# Worked trials on the TfoX N-terminal domain: an antibody Fv and its substitutions

The starting design is an antibody Fv, a heavy-chain and a light-chain variable domain, placed against the TfoX N-terminal domain-containing protein from a Chryseobacterium species. Every structure and every outcome here is computed by a model, not measured in a laboratory. Whether any of these designs really binds is unknown.

Target sequence: MMYNETLVNRIREALINEKDVVEKKMFQGLSFMVDDKLCIGVRNDEILCRIDHEQAELELEKEYCRPMIHGQRIAKGYIFVSEDGYHRNKDFQYYIDLCLDYNKIVQKAKKK

Starting design: VH: EVQLQESGAELMKPGASVKISCKATGYTSNAITIEWIKQRPGHSLEWIGEIKIKNSNTYYNEKVKGKVTFTADASSNTAYMQLSSLTSEDSAVYYCARGKGGFAYWGQGTTLTVSS VL: DIELTQSPATLSVTPGDSVSLSCRASQSIILELHWYQQKSHESPRLLIKYAIMLRSGIPSRFSGSGSGTDFTLSINSVETEDFGVYFCQQSQEKPWTFGGGTKLDIK

Backbone model:
């Protein structure tokens, strides 16, 4: 299994009041698209958070956070958070809020 | 602030067993993974393995098969490493550490001396 | 197991010199390479994560580069507090492994 189903259900509950949530299998796990933009995902027992780029740099100082590596580059604004960092509901909600706050301001890429 | 506090230095005879502790303080969660690292004098660092304190799930380096046992006490956020059948090759400093992708926090080290 | 080979084993320099320390992996570890400094009778200190990410509180004269199998730790204008042993460590696959170390000595 590419992702923890209990963790997926926990995210579903956290996003219950959001509109236009779509689940897609991505990044060897499950991603939650909010307003047609990647917001948060699950891979194994980690959550993938798409957040403000400067905030992501601060979060990566924490021992339970690691960057998303794409090719041979670090994907800015994406972090993986292990169970150590989201175990408590307060900490879990903190990361949900960071993701939702950024999701409101990020624009979907469109070809012109 | 998270700190890792290890138990004090040990002087042991060959054939004995020893248990080293690593207490995580300044953190309210027991969902943490403790890494154990050995350093013999004049040598590099050797990863021994890890234990998740919450559920005592372990992973051992194959090189320590039969030598090392990890246990944990979730209520006190403490990890333990037991070394058995001690020999002079077990004389080293033993560190506990934590971090994903690099160990950001290290205990102060426990010096184990095995001599007859 | 992934082997990490550090070179040189010892590097003697004068404060103010700029130096580069090499770490080579036996197979690709992408960016899963971390650098530590260890001074005599101290625990290792994490300097750089993921080959290039300088840890907060580490002086900006330290930098990391490389990917795949070849990695470099650079120290621009070495200061007296920089002398000690430097280790690389990989987190691509268990068991986690360390290089043999490079000792940075005063000339």
């Amino acid at each position: 299994m590419m992702y923890n189903e209990t963790l997926v259900n926990r995210i579903r509950e956290a996003l219950i009041n959001e509109k236009d949530v779509v689940e897609k299998k991505m990044f060897q796990g499950l991603s939650f698209m909010v307003d047609d933009k990647l917001c948060i995902g699950v891979r194994n027992d980690e959550i993938l958070c798409r957040i403000d780029h400067e905030q992501a740099e601060l979060e990566l100082e924490k021992e339970y956070c690691r960057p998303m590596i794409h090719g041979q580059r670090i994907a800015k604004g994406y972090i993986f958070v292990s169970e150590d960092g989201y175990h408590r509901n307060k900490d879990f909600q903190y990361y949900i809020d960071l993701c939702l706050d950024y999701n409101k301001i990020v624009q979907k890429a469109k070809k012109k | 602030e998270v700190q890792l506090q290890e138990s004090g230095a040990e002087l042991m005879k060959p054939g004995a067993s020893v248990k080293i502790s690593c207490k995580a303080t300044g953190y309210t969660s027991n969902a943490i993974t403790i890494e154990w690292i050995k350093q013999r004098p004049g040598h590099s660092l050797e990863w021994i393995g890890e234990i998740k304190i919450k559920n005592s799930n372990t992973y051992y380096n194959e090189k320590v098969k039969g030598k090392v046992t990890f246990t944990a006490d979730a209520s006190s956020n403490t990890a333990y490493m037991q070394l058995s059948s001690l020999t002079s090759e077990d004389s080293a400093v033993y560190y506990c550490a934590r971090g994903k992708g690099g160990f950001a926090y290290w205990g102060q080290g426990t010096t184990l001396t095995v001599s007859s | 197991d992934i082997e990490l080979t550090q070179s040189p084993a010892t590097l003697s320099v004068t404060p103010g010199d700029s130096v580069s320390l090499s770490c080579r992996a036996s197979q690709s570890i992408i960016l899963e390479l971390h650098w530590y400094q260890q001074k005599s009778h101290e625990s290792p200190r994490l300097l750089i994560k993921y080959a290039i990410m300088l840890r907060s509180g580490i002086p900006s004269r330290f930098s990391g580069s490389g990917s795949g199998t070849d990695f470099t730790l650079s120290i621009n204008s070495v200061e007296t507090e920089d002398f000690g042993v430097y280790f690389c460590q990989q987190s691509q696959e268990k068991p986690w492994t360390f290089g043999g170390g490079t000792k940075l000595d005063i000339k």

Residues are numbered sequentially along each chain. In the starting model, the heavy chain faces an acidic part of the target. Its K52 and K54 (CDR-H2) form salt bridges with target E83, and R98 (CDR-H3) does so with target E63 and D84. Heavy-chain K100 pairs with target E63, backbone to backbone. The light chain covers a more mixed surface: Y50 (CDR-L2) lies against target R66, P67 and I69, M53 against L60 and I74, and L31 (CDR-L1) against I69, Q72 and R73.

Each trial changes the best design so far, called the reference.

## Trial 1: heavy-chain K100V

Q: Heavy-chain K100 sits in CDR-H3, beside target Y64. What happens when valine replaces this lysine?

A: The modelled interface improves, and K100V is carried forward in the new reference. The backbone pairing with target E63 survives, and V100 touches target C65 as well as Y64. A likely reason is that an uncharged, hydrophobic side chain suits Y64 and C65 better than lysine, which formed no salt bridge here.

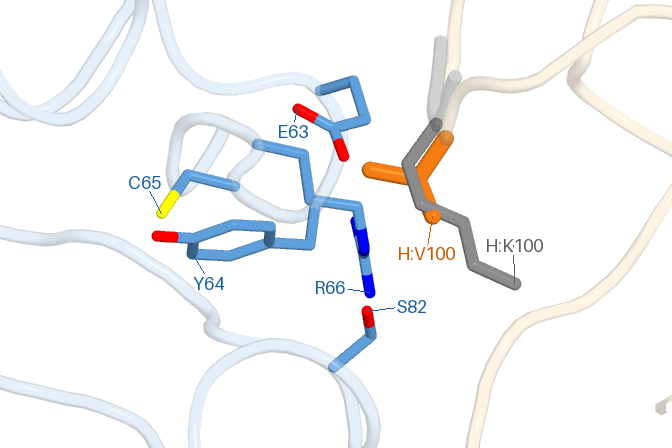
Heavy-chain K100V, with the old side chain in gray, the new one in orange and target residues E63, Y64, C65, R66 and S82 in blue. Only one of the repeated predictions is pictured each time, with dashes for its possible hydrogen bonds; only those that persist from model to model count as bonds in the text.

## Trial 2: heavy-chain S29A

Q: Heavy-chain S29, in CDR-H1, rests against target H87. Does it need its hydroxyl?

A: The modelled interface holds about level, so the reference keeps S29. A29 still rests against target H87. Nearby, heavy-chain I32 loses its contact with target D84 while light-chain L31 gains one with I74. The hydroxyl probably matters little here, since S29 made no hydrogen bond to the target.

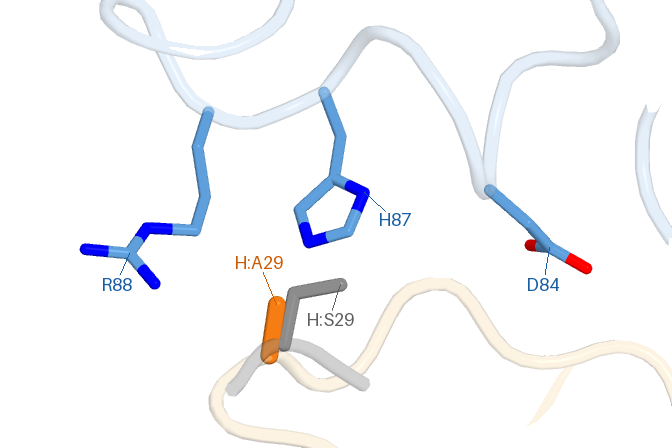
Heavy-chain S29A, drawn with target residues D84, H87 and R88.

## Trial 3: light-chain Y50E

Q: Light-chain Y50 is a CDR-L2 tyrosine close to target R66. Could a glutamate, opposite in charge to that arginine, do better?

A: The modelled interface deteriorates sharply, and the substitution is dropped. Y50 lay against target R66, P67 and I69; E50 keeps only P67 and forms no salt bridge with R66. The loss of the broad aromatic ring is a plausible cause.

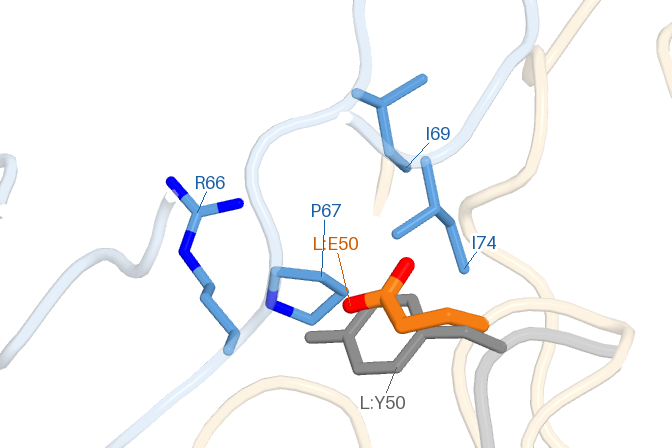
Light-chain Y50E, drawn with target residues R66, P67, I69 and I74.

## Trial 4: heavy-chain I32R + heavy-chain K52N + light-chain Y50W + light-chain S56D

Q: Four substitutions arrive together, two in the heavy chain (CDR-H1 and CDR-H2) and two in CDR-L2. What is their combined effect?

A: Together they make the modelled interface deteriorate, so none is kept. Heavy-chain R32 gains a salt bridge with target D84 and a hydrogen bond to H87, but N52 loses the salt bridge K52 made with E83. Light-chain W50 keeps target R66 and P67 but loses I69, while D56 holds the same contacts with E61 as S56 did. The lost charge pair and the lost I69 contact may outweigh the gains, though the trial cannot separate the four.

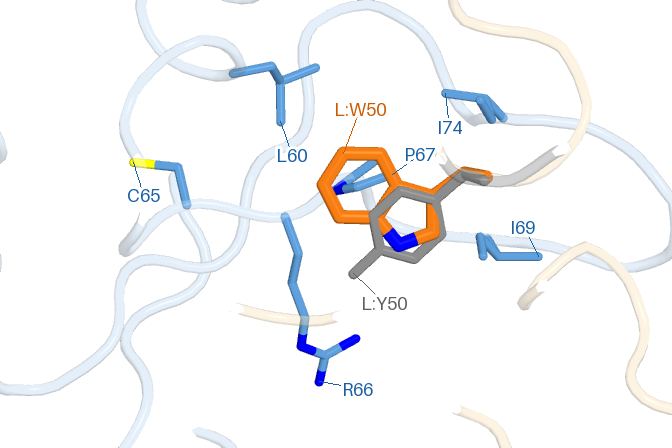
Light-chain Y50W, drawn with target residues L60, C65, R66, P67, I69 and I74.

## Trial 5: light-chain M53Q

Q: Light-chain M53, in CDR-L2, reaches target L60 and I74. Will glutamine, similar in length but polar, serve as well?

A: No: the modelled interface deteriorates, and M53 stays. Q53 still meets target I74 but no longer L60, and light-chain L31 loses its contact with Q72. Polar glutamine is probably a poorer partner than methionine for two hydrophobic residues.

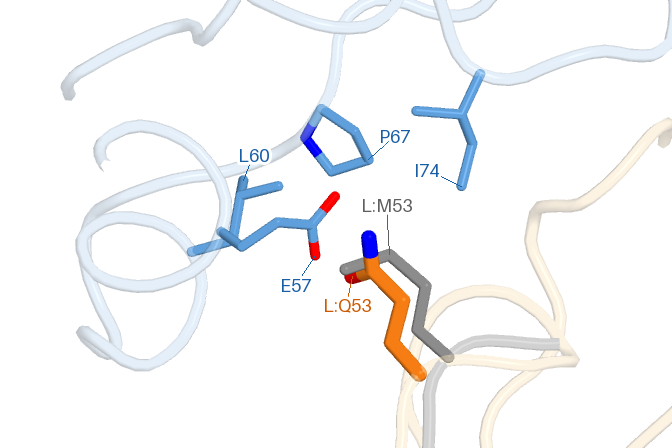
Light-chain M53Q, drawn with target residues E57, L60, P67 and I74.

## Trial 6: heavy-chain A104R

Q: Heavy-chain A104, in CDR-H3, grazes target E63. Does a positive charge help beside that acid?

A: There is little change in the modelled interface, and the reference keeps A104. R104 makes only slight contact with target E61 and E63, with no salt bridge to either. That may be why the added charge brings no predicted benefit.

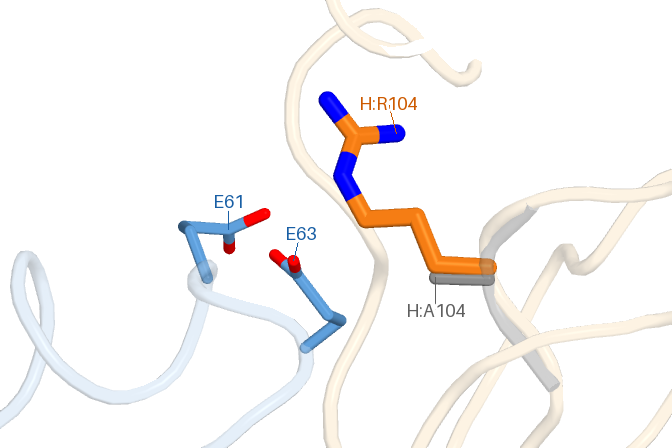
Heavy-chain A104R, drawn with target residues E61 and E63.

## Trial 7: heavy-chain Y27I + heavy-chain R98S + heavy-chain V100K + heavy-chain Y105L

Q: One substitution falls in CDR-H1 and three in CDR-H3, including a return to lysine at 100. How does the set fare?

A: The modelled interface becomes far worse, and all four are rejected. I27 loses the hydrogen bond Y27 made to target E63, and S98 loses the salt bridge R98 made with D84. K100 keeps its backbone pairing with E63 and its contact with Y64, but not C65; L105 still meets E63. The lost salt bridge probably contributes, but the damage cannot be assigned to one substitution.

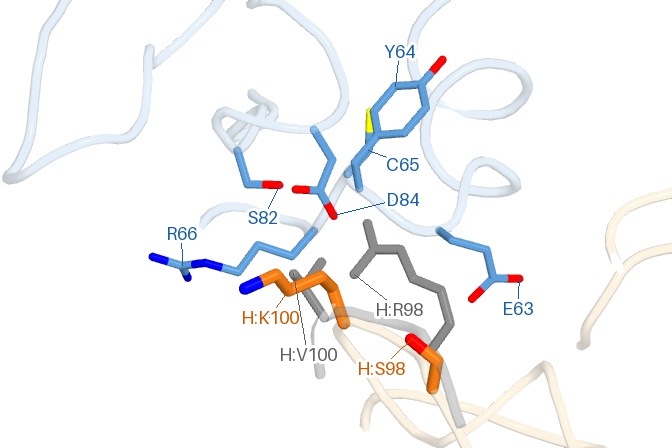
Heavy-chain V100K and R98S, drawn with target residues E63, Y64, C65, R66, S82 and D84.

## Trial 8: heavy-chain S29T + heavy-chain K54S

Q: T29 adds a methyl group in CDR-H1, while S54 removes a charged CDR-H2 side chain. Does the pair pay for losing that lysine?

A: Overall the modelled interface stays about the same, and the reference is unchanged. K54 gave a salt bridge with target E83 and a hydrogen bond to H87; S54 makes no steady contact. T29 only grazes D84 and H87. The contacts do not explain why so visible a loss costs so little.

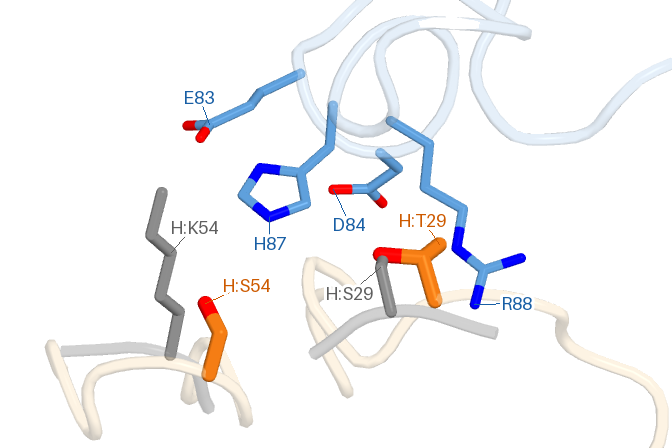
Heavy-chain S29T and K54S, drawn with target residues E83, D84, H87 and R88.

## Trial 9: heavy-chain G102A + light-chain I30S

Q: G102 is in CDR-H3 and I30 in CDR-L1, near target G71. What do a small addition at one and a polar swap at the other achieve?

A: The modelled interface improves, and both substitutions enter the new reference. Light-chain I30 only brushed target I69 and G71, whereas the S30 side chain hydrogen-bonds to the backbone of G71. Heavy-chain position 102 touches nothing steadily before or after. The new hydrogen bond is a reasonable explanation, but the two changes were not tested apart.

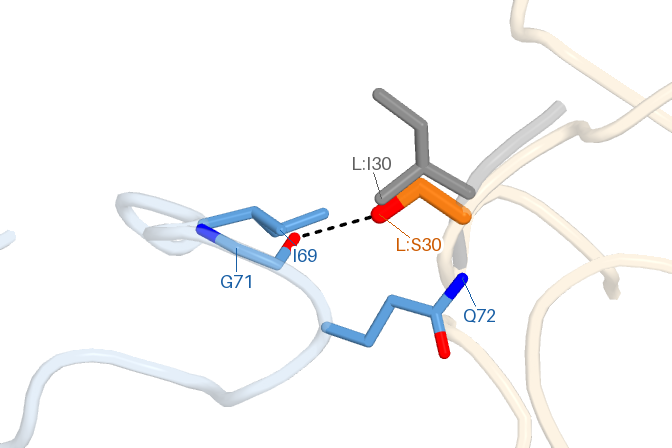
Light-chain I30S, drawn with target residues I69, G71 and Q72.

## Trial 10: light-chain E32N + light-chain Q92L

Q: E32 in CDR-L1 lies against target I69; Q92 in CDR-L3 has no steady target contact. Is either side chain missed?

A: As a pair, they leave the modelled interface roughly where it was, and neither is adopted. N32 touches I69 only lightly, and L92 remains without steady target contact. E32 probably adds little because its charge has no partner at I69.

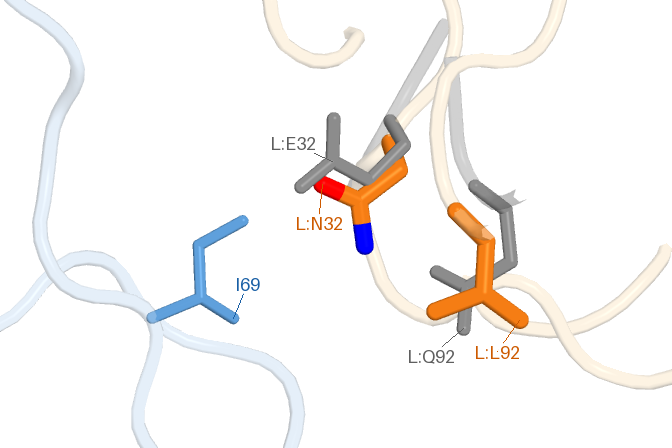
Light-chain E32N and Q92L, drawn with target residue I69.

## Trial 11: heavy-chain S29T + heavy-chain K54S + light-chain E32D + light-chain R55M

Q: The heavy-chain pair from Trial 8 returns with E32D in CDR-L1 and R55M in CDR-L2. Does the larger set hold up?

A: This time the modelled interface deteriorates, and the reference stands. S54 again gives up target E83 and H87, D32 loosens against I69, and M55 grazes E61 much as R55 did. Elsewhere, heavy-chain Y27 gains a hydrogen bond to E63, but R98 loses its salt bridge with E63 and light-chain S56 loses packing on E61. Fewer charge pairs may explain the decline, with no single substitution identified as its source.

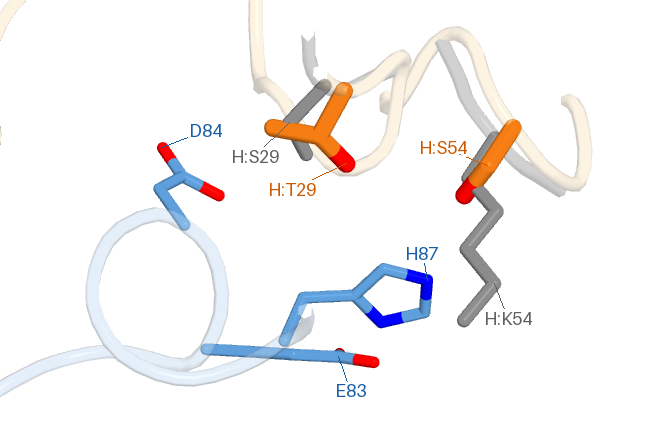
Heavy-chain S29T and K54S, drawn with target residues E83, D84 and H87.

## Trial 12: heavy-chain S29A + heavy-chain G99R + heavy-chain V100I + light-chain Y50R

Q: Three heavy-chain substitutions join an arginine at light-chain position 50. Can the interface absorb them?

A: The modelled interface deteriorates heavily, and nothing is carried forward. The model does not settle on a reliable arrangement, so the new contacts cannot be read. Losing the Y50 ring, which lay against target R66, P67 and I69, may contribute, but its effect cannot be separated from those of the other three.

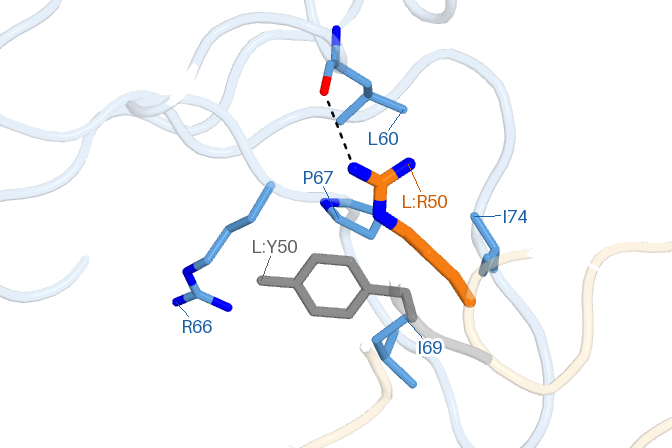
Light-chain Y50R, drawn with target residues L60, R66, P67, I69 and I74.

## Trial 13: light-chain E32N

Q: Here E32N stands alone, without Q92L. Does asparagine matter by itself?

A: Barely any difference appears in the modelled interface, and E32 is retained. N32 loosens against target I69, while heavy-chain Y27 gains a hydrogen bond to E63. The weaker contact seems to matter little, consistent with an unpaired charge at E32.

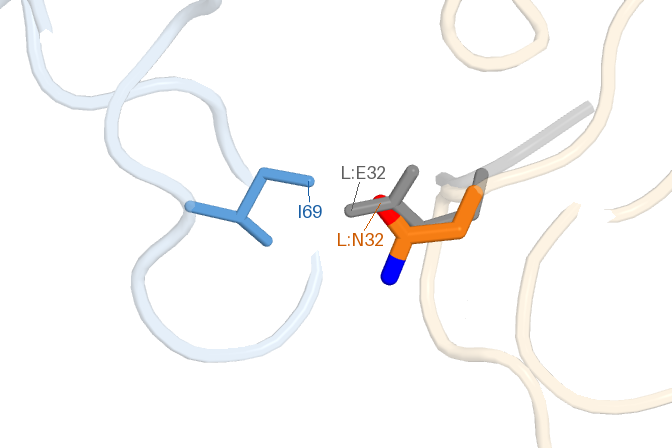
Light-chain E32N, drawn with target residue I69.

## Trial 14: heavy-chain S29T

Q: Now S29T is tested alone. Is threonine better than serine in this part of CDR-H1?

A: The modelled interface is about as good as before, so S29 remains. T29 lies against target D84 rather than H87, and heavy-chain Y27 gains a hydrogen bond to E63. Exchanging one small contact for another may explain the near tie.

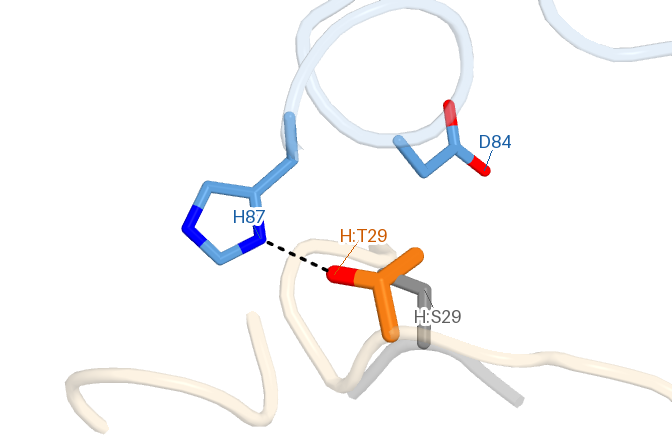
Heavy-chain S29T, drawn with target residues D84 and H87.

## Trial 15: light-chain L31W

Q: Light-chain L31, in CDR-L1, touches target I69, Q72, R73 and I74. Would a larger aromatic side chain do more?

A: The modelled interface is much worse, and L31 is kept. W31 still meets I69, Q72 and R73 but loses I74. Light-chain S56 also loses packing on E61, and S67 loses its contacts with Q72. Tryptophan's bulk may disturb the neighboring fit.

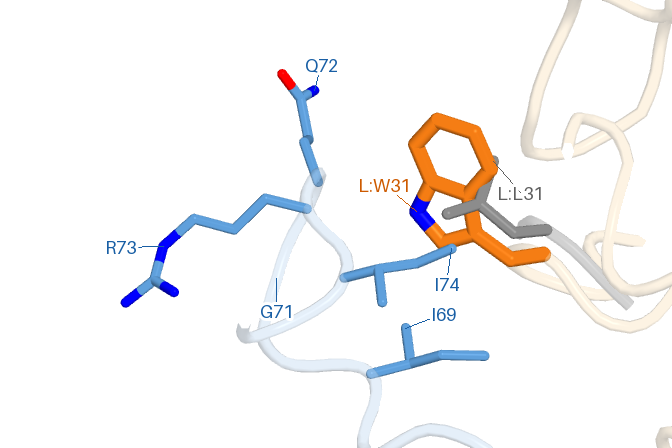
Light-chain L31W, drawn with target residues I69, G71, Q72, R73 and I74.

## Trial 16: heavy-chain Y27E + heavy-chain S29T + heavy-chain A104V + light-chain W96F

Q: Two CDR-H1 substitutions combine with one in CDR-H3 and one in CDR-L3. What does the group do?

A: The modelled interface improves, and all four join the reference. T29 now hydrogen-bonds to target D84 through both backbone and side chain, and packs against H87 and R88. V104 packs on E63, which A104 only grazed; E27 lightly touches E63 and R88, and F96 has no steady target contact. The added contacts at 29 and 104 may help, but S29T alone was neutral and the other three were never isolated.

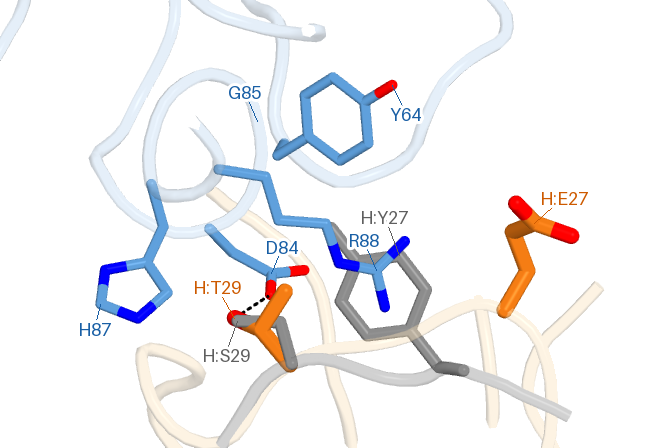
Heavy-chain S29T and Y27E, drawn with target residues Y64, D84, G85, H87 and R88.

## The final design

The reference after Trial 16 is the overall best, and its modelled interface is far better than the starting design's. It carries heavy-chain Y27E, S29T, K100V, G102A and A104V, with light-chain I30S and W96F.

Final design: VH: EVQLQESGAELMKPGASVKISCKATGETTNAITIEWIKQRPGHSLEWIGEIKIKNSNTYYNEKVKGKVTFTADASSNTAYMQLSSLTSEDSAVYYCARGVGAFVYWGQGTTLTVSS VL: DIELTQSPATLSVTPGDSVSLSCRASQSISLELHWYQQKSHESPRLLIKYAIMLRSGIPSRFSGSGSGTDFTLSINSVETEDFGVYFCQQSQEKPFTFGGGTKLDIK

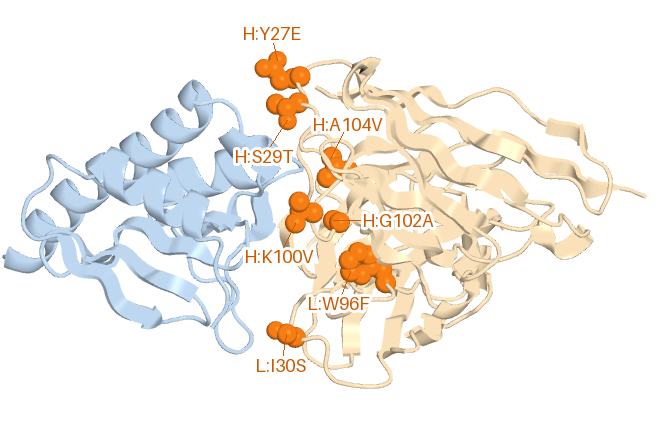
The whole final complex, with the target in pale blue, the binder in pale orange and the side chains that differ from the start as orange spheres.

## What this target wants from a binder

The predictions favor a binder that treats the two halves of this surface differently. Against target E63, E83 and D84, the heavy chain places positive charge at K52, K54 and R98. Sets that removed K52 or R98 did worse, though always alongside other changes. K54 looks more expendable: losing it with S29T was neutral, although a larger set without it did worse. Charge alone is not enough, since A104R did not help. At heavy-chain 100, valine beside target Y64 and C65 is the clearest single gain.

On the light chain, position 50 favors tyrosine against target R66, P67 and I69. Glutamate there was clearly harmful alone, while arginine and tryptophan appeared only in losing sets. Position 53 favors methionine over glutamine near L60 and I74, and position 31 favors leucine over bulky tryptophan. Serine at position 30 can reach the backbone of G71, a promising but unisolated gain. Position 32 tolerates asparagine, and heavy-chain 29 tolerates alanine or threonine, so neither looks decisive alone.